Recognition of POP5 by a nanobody

The surface this nanobody covers is largely helical, with short stretches of loop, and it mixes aromatic and aliphatic side chains with charged and polar ones. It belongs to the ribonuclease P/MRP protein subunit POP5 from Taphrinales. Every structure and outcome described here is a computational prediction, and none has been measured.

Target sequence: MVRLKNRYILFEVLHPSTEVLSISQRQLVDMLRDEVALNFGKHGSGLLASSLHLKYYSSMTGRGILQADRAHYRLAWAALTYLKLPGQHRVSNEAIGPVIKVLGISGTIRKAEERLISVDQHQLFIQG

Starting nanobody: EVQLVESGGGLVQAGGSLRLSCVASGINISYNPLAWYRQPPGNERDWVATIINDMPFYADSVKGRFTVSRDNAKNTLYLQMNSLEPEDTATYYCWDRDDRIWGQGTLVTVSS

Predicted starting complex, target first:
């Protein structure tokens, strides 16, 4: 019997309406691993070392799916929430510049992909 | 000028409790990711607990026994340590992620 081992975190990088400052998949993964280490130390980094994977990321939409194991996905979720992106700064506890918003968490990659498609369709409808 | 100061450490028997405090001065630590680390004698500094937006996270070795919390009005981070074991003996440090500063540490010794 196959047991659920992973959680899939759907997220979006929200940019100000300016020229695109591209954040590559590799840069994002490196920044996420650093954020885990800053907040949870070597212990937290070890818990996610083999399970943290960026399964999908589009620099065009800013949307991605981050995989983490079921036992420790909350560490990855926290890292996404507190990640400071290039060009981001704070004014009166509000982030200015690009920020990450978590859109949902799924038990399977298929459900995360379905939710991503739904979000993309909604966004096109609003802007179109 | 800017500093974090830990207090509340001391000698306690196994099974006992202590409450550590970390008071910030010269900076406002409200809403910052804050953490407790500990350094056992002769060993490297280990992560204990983190609090982010009032959500607590714990190392497996302390889960269920330790509680991290903060009081933003007092600019203070807390660690309530219950059911202490000799393995909890260490110098405990607080850490402010955004300002990247450590406290001086407070020693906790748990006797058997």
């Amino acid at each position: 019997m196959v047991r659920l081992k992973n959680r899939y975190i759907l997220f979006e990088v929200l940019h100000p309406s300016t020229e695109v400052l591209s954040i590559s998949q590799r840069q994002l993964v490196d920044m996420l691993r650093d954020e885990v280490a800053l907040n949870f130390g070597k212990h937290g980094s070890g818990l996610l070392a083999s399970s943290l994977h960026l399964k999908y990321y589009s620099s065009m939409t800013g949307r991605g799916i981050l995989q983490a194991d079921r036992a420790h996905y909350r560490l990855a979720w926290a890292a996404l929430t507190y990640l400071k992106l290039p060009g981001q700064h704070r004014v009166s506890n509000e982030a200015i510049g690009p920020v990450i918003k978590v859109l949902g968490i799924s038990g399977t990659i298929r459900k995360a992909e379905e939710r991503l498609i739904s979000v993309d369709q909604h966004q096109l409808f609003i802007q179109g | 000028e800017v500093q974090l100061v830990e207090s509340g450490g001391g000698l306690v028997q196994a099974g006992g409790s202590l409450r550590l405090s970390c008071v910030a001065s010269g900076i406002n630590i409200s809403y910052n990711p804050l953490a407790w680390y500990r350094q056992p004698p002769g060993n490297e500094r280990d992560w204990v607990a983190t609090i982010i937006n009032d959500m607590p996270f714990y190392a497996d070795s302390v889960k269920g026994r330790f509680t991290v919390s903060r009081d933003n009005a007092k600019n203070t981070l807390y660690l309530q340590m219950n059911s202490l074991e000799p393995e909890d003996t260490a110098t405990y440090y607080c850490w402010d992620r955004d300002d990247r500063i450590w406290g001086q540490g407070t020693l906790v010794t748990v006797s058997s």

Residues are numbered sequentially along each chain, without an antibody numbering scheme. Mutations are always in the nanobody, and each mutant is built on and compared with the current lead, initially the starting sequence.

The first mutant is N53->M + A59->R + D99->N, with two changes in CDR2 and one in CDR3. The starting design has no reliable placement on POP5, so the old residues have no assignable partners. The mutant ranks higher and becomes the current lead. M53 lies against target Y82 and R59 against target H43, while N99 has no lasting partner. The longer CDR2 side chains plausibly provide footholds, although no single mutation can be credited.

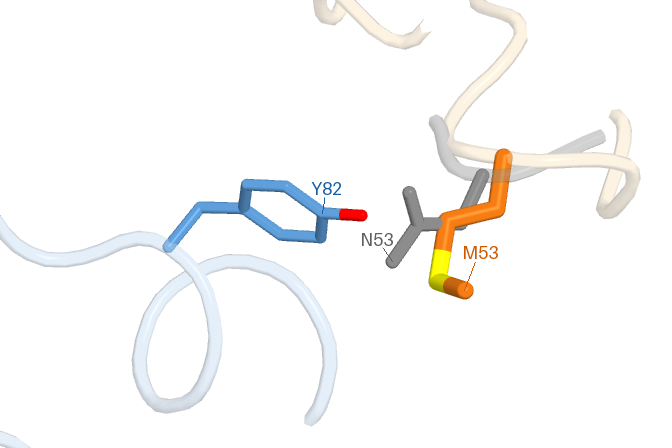
N53->M beside target Y82, with the old side chain in gray, the new one in orange and target residues in blue. Throughout, dashed lines are the polar contacts of just the one model drawn; the description keeps to bonds found in a majority of the models.

R97->P + D98->E + R100->Y alters CDR3. In the lead, R97 forms a salt bridge with target E35 and touches L38 and K84, D98 pairs with target K84, and R100 rests on target L38. The modelled interaction gets much weaker, and the nanobody loses its defined position. Proline cannot replace the salt bridge and restricts the backbone, a likely cost, though the other mutations may contribute.

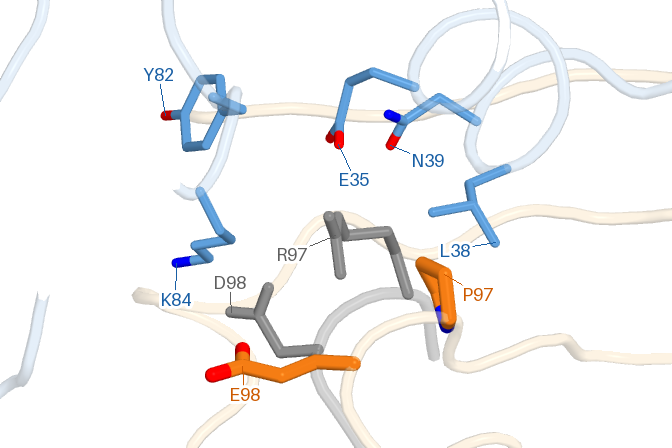
R97->P and D98->E, laid onto the lead's pose, with target E35, L38, N39, Y82 and K84.

W95->F changes a CDR3 tryptophan that hydrogen bonds to the backbone of target L38. This is predicted to diminish binding, and no dependable pose remains. Phenylalanine is smaller and has no ring NH, so either the lost bulk or the lost donor could matter in this lead.

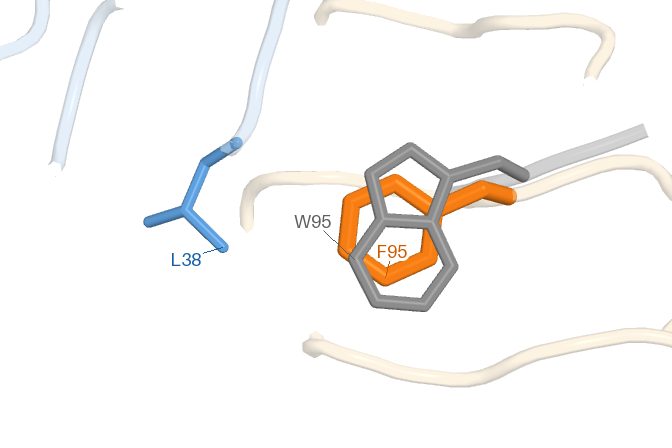
W95->F beside target L38.

In F57->Y + R59->M + D98->V, the original F57 of CDR2 sits among target F40, R74, L75 and A78, R59 contacts target H43, and D98 pairs with target K84. The mutant ranks far lower and cannot be placed with confidence. It brings a hydroxyl to a mostly nonpolar patch and removes two charges, any of which might be responsible.

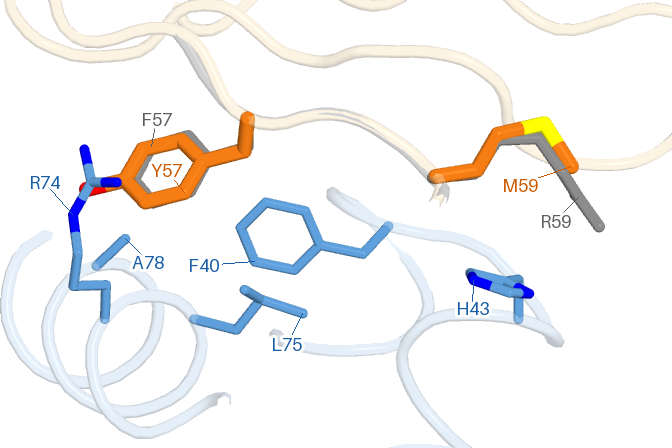
F57->Y and R59->M, superimposed on the lead's pose, with target F40, H43, R74, L75 and A78.

P33->I + W95->M + D98->E replaces a CDR1 proline lying against target Y82, along with the CDR3 partners of the target's L38 backbone and K84. Predicted binding diminishes, and the docking becomes uncertain. Losing W95 is already unfavorable by itself and may be enough to explain this, which leaves the other two mutations hard to judge.

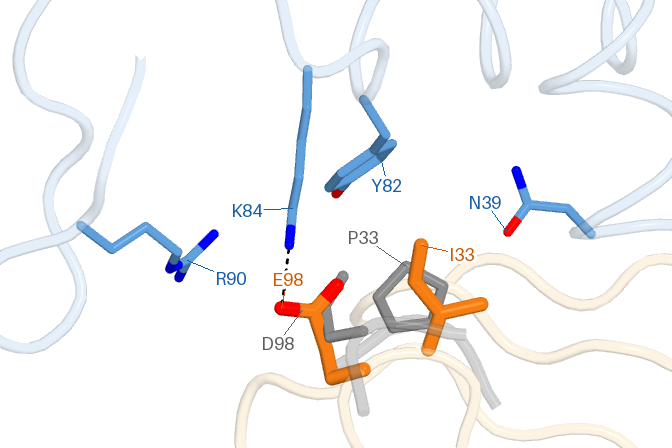
D98->E and P33->I with target N39, Y82, K84 and R90.

F57->Y + R59->K + R97->K makes chemically conservative changes to the residues facing the target's F40 patch, H43 and E35, respectively. The mutant ranks lower, with no settled binding mode. Lysine keeps the positive charge but lacks arginine's reach and its flat, multiply donating guanidinium group. That may be the problem, or the tyrosine hydroxyl may be.

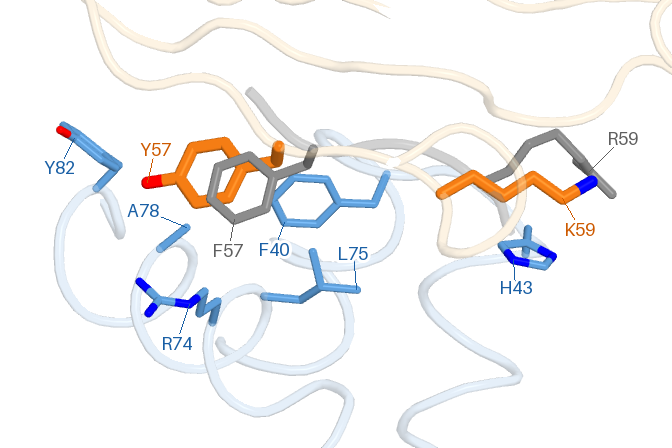
F57->Y and R59->K with target F40, H43, R74, L75, A78 and Y82.

I52->L + F57->D + R59->H falls entirely within CDR2. I52 touches target F40 and Y82, F57 covers the neighboring patch around target L75, and R59 meets target H43. The modelled interaction is much weaker and its geometry unresolved. A carboxylate against nonpolar side chains would be costly to desolvate, making D57 a reasonable suspect among the three.

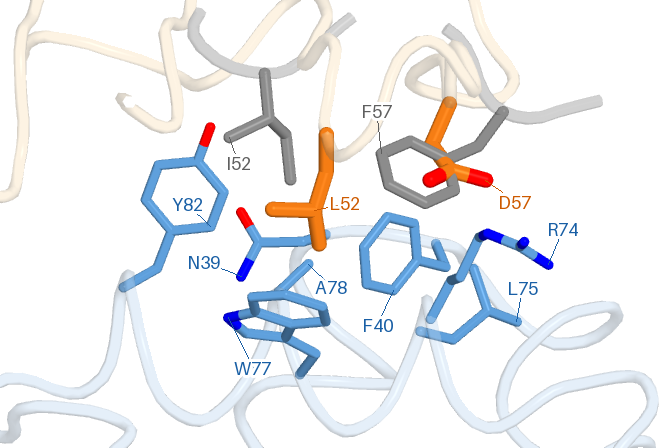
F57->D and I52->L with target N39, F40, R74, L75, W77, A78 and Y82.

P56->Y replaces a CDR2 proline that only grazes target R74. The mutation is predicted to boost binding greatly, and this mutant becomes the current lead. Y56 itself makes no persistent contact with POP5. Instead, nanobody W47 gains contact with target G41, I52 with target A78, and M53 with target W77, while the hydrogen bonds from nanobody Y37 and W95 to the target backbone disappear. The benefit seems indirect: removing proline may let CDR2 settle more closely against the helical surface.

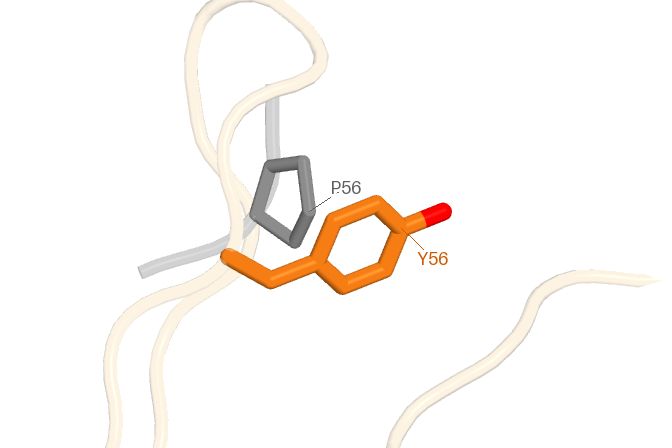
P56->Y, with no target residue near enough to be drawn.

The next mutant is F57->L + R59->H + R97->Q. F57 now contacts target F40, R74 and L75, and R59 still lies on target H43. R97 bridges to target E35, touches L38 and Y82, and hydrogen bonds to N39 and the Y82 backbone. The mutant ranks far lower. L57 and H59 keep their predecessors' partners, but Q97 retains only a neutral hydrogen bond to E35 and contact with Y82. The loss of an arginine, particularly R97 with its polar network, is the likeliest cause.

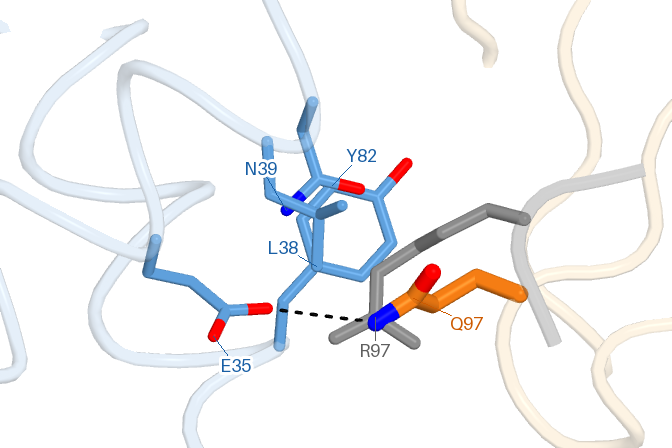
R97->Q with target E35, L38, N39 and Y82.

M55->Q changes a CDR2 methionine resting against target R74. The modelled interaction gets much weaker. Q55 hardly reaches R74, and other contacts go too: nanobody W47 leaves target G41, I52 leaves F40, and M53 leaves A78. The two side chains are similar in length, so methionine's nonpolar character probably helps to seat the whole loop.

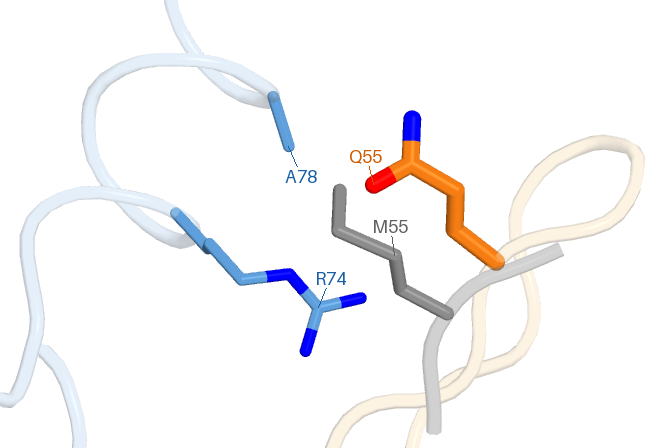
M55->Q with target R74 and A78.

I52->K + R97->F + R100->M involves the CDR2 residue touching target F40, A78 and Y82, the arginine paired with target E35, and the arginine lying on target L38. Predicted binding diminishes sharply, and no convincing pose emerges. Placing a charge among nonpolar residues while taking one away from E35 plausibly mismatches both sites, though the individual effects are not separated.

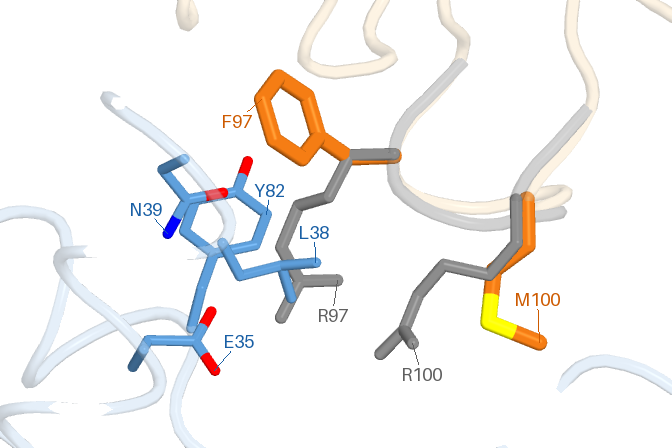
R97->F and R100->M, laid onto the lead's pose, with target E35, L38, N39 and Y82.

F57->L is now made alone, at the position contacting target F40, R74 and L75. It ranks higher and is carried forward as the current lead. Leucine keeps those partners, and nanobody framework residue D46 gains hydrogen bonds to the backbone of target K42 and H43. Nanobody T50 loses its contacts with target N39 and F40, and W47 its contact with G41. A smaller hydrophobic side chain may allow a more favorable seating of the framework. The result also points to the arginine replacements as the trouble in the earlier mutant containing L57.

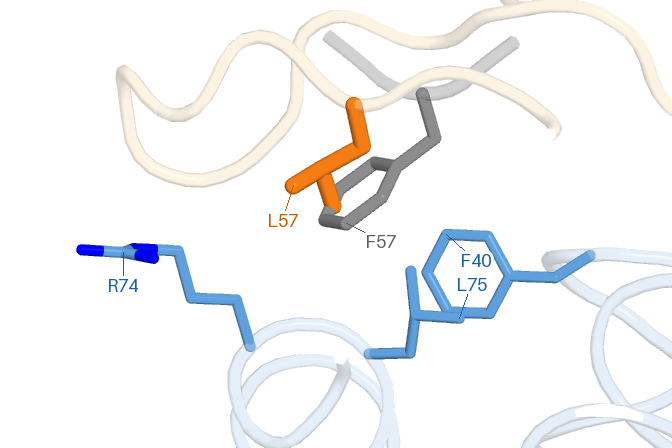
F57->L with target F40, R74 and L75.

R59->K alters an arginine that, in this lead, both lies against target H43 and hydrogen bonds to it. The modelled interaction becomes far weaker. K59 still touches H43, but the hydrogen bond is gone, as are the contacts of nanobody D46 with target K42 and H43. Charge alone is evidently insufficient, and the guanidinium group probably helps hold this edge of the interface in place.

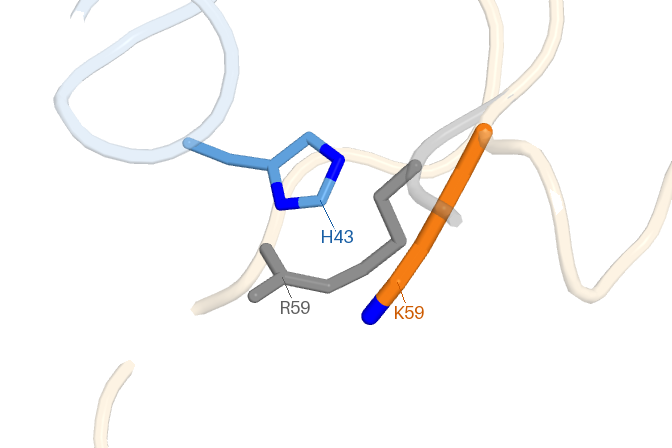
R59->K beside target H43.

N28->I changes a CDR1 residue with no regular partner on POP5. The ranking is essentially unchanged, and the lead keeps N28. Isoleucine also stays clear of the target, which probably explains why trading a polar side chain for a nonpolar one matters so little here.

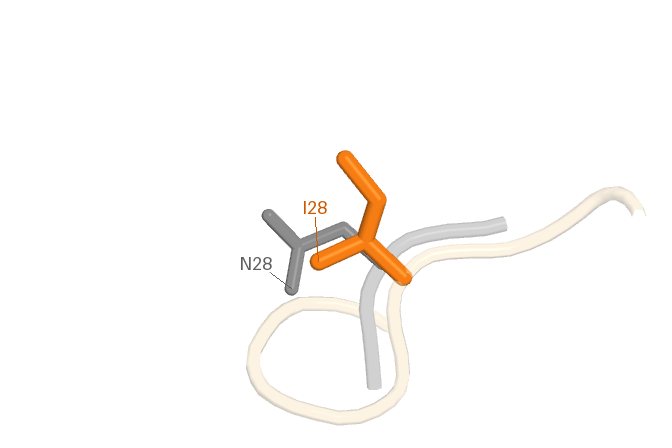
N28->I, with no target residue within drawing distance.

R97->H replaces the CDR3 arginine that bridges to target E35, hydrogen bonds to N39 and lies against Y82. This is predicted to diminish binding severely. H97 touches N39 and Y82 and hydrogen bonds to E35, but the salt bridge and the bond to N39 are lost, and nanobody D46 again releases target K42 and H43. Shorter and mostly neutral, histidine seems unable to serve both polar partners as arginine does.

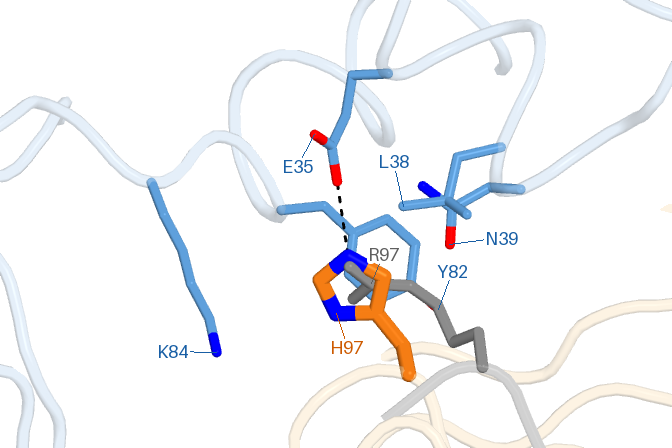
R97->H with target E35, L38, N39, Y82 and K84.

M55->E + R59->Q + R97->L changes the methionine now touching target R74, W77 and A78, together with the arginines bonded to target H43 and E35. The mutant ranks far lower and has no well-defined pose. Each position has already proved sensitive to a single mutation, so all three may contribute. Any attraction between E55 and target R74 apparently fails to compensate.

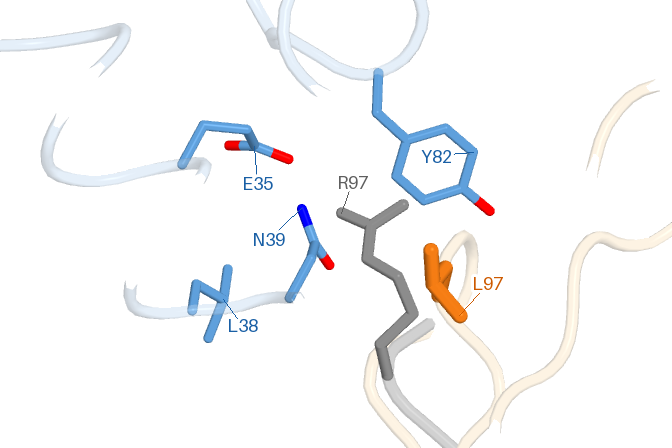
R97->L with target E35, L38, N39 and Y82.

The best design overall carries N53->M + P56->Y + F57->L + A59->R + D99->N. It ranks far higher than the starting nanobody, and its interface is predicted with moderate confidence.

Final nanobody: EVQLVESGGGLVQAGGSLRLSCVASGINISYNPLAWYRQPPGNERDWVATIIMDMYLYRDSVKGRFTVSRDNAKNTLYLQMNSLEPEDTATYYCWDRDNRIWGQGTLVTVSS

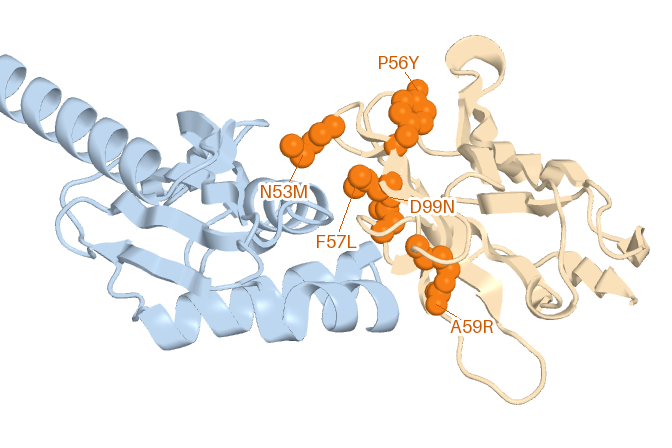
The whole final complex, with the target in pale blue, the nanobody in pale orange and side chains that differ from the start as orange spheres.

The predictions favor a binder that covers target F40, L75, W77, A78 and Y82, and the neighboring R74, with hydrophobic CDR2 side chains. Here these are I52, M53, M55 and L57, with leucine preferred to phenylalanine at 57 and tyrosine to proline at the non-contacting position 56. Two arginines secure the polar sites: R97 engages target E35 and N39, and R59 engages target H43. Nanobody W95 and R100 cover target L38, and P33 adds to the contact with target Y82. The framework also takes part, with E44 and D46 at target K42, Y37 at the target G41 backbone, W47 against target F40 and L75, and D60 at target H43 and H72.

The clearest changes to avoid are a polar replacement for M55, lysine at 59, histidine at 97 and, at least in an early lead, phenylalanine at 95. Every mutant lacking R97 or replacing R59 ranks lower. Charged residues at 52 or 57 also look unfavorable, though they appear only in combinations. What this surface favors in the models is a well-seated nonpolar loop, flanked by arginines that supply hydrogen-bonding geometry as well as charge.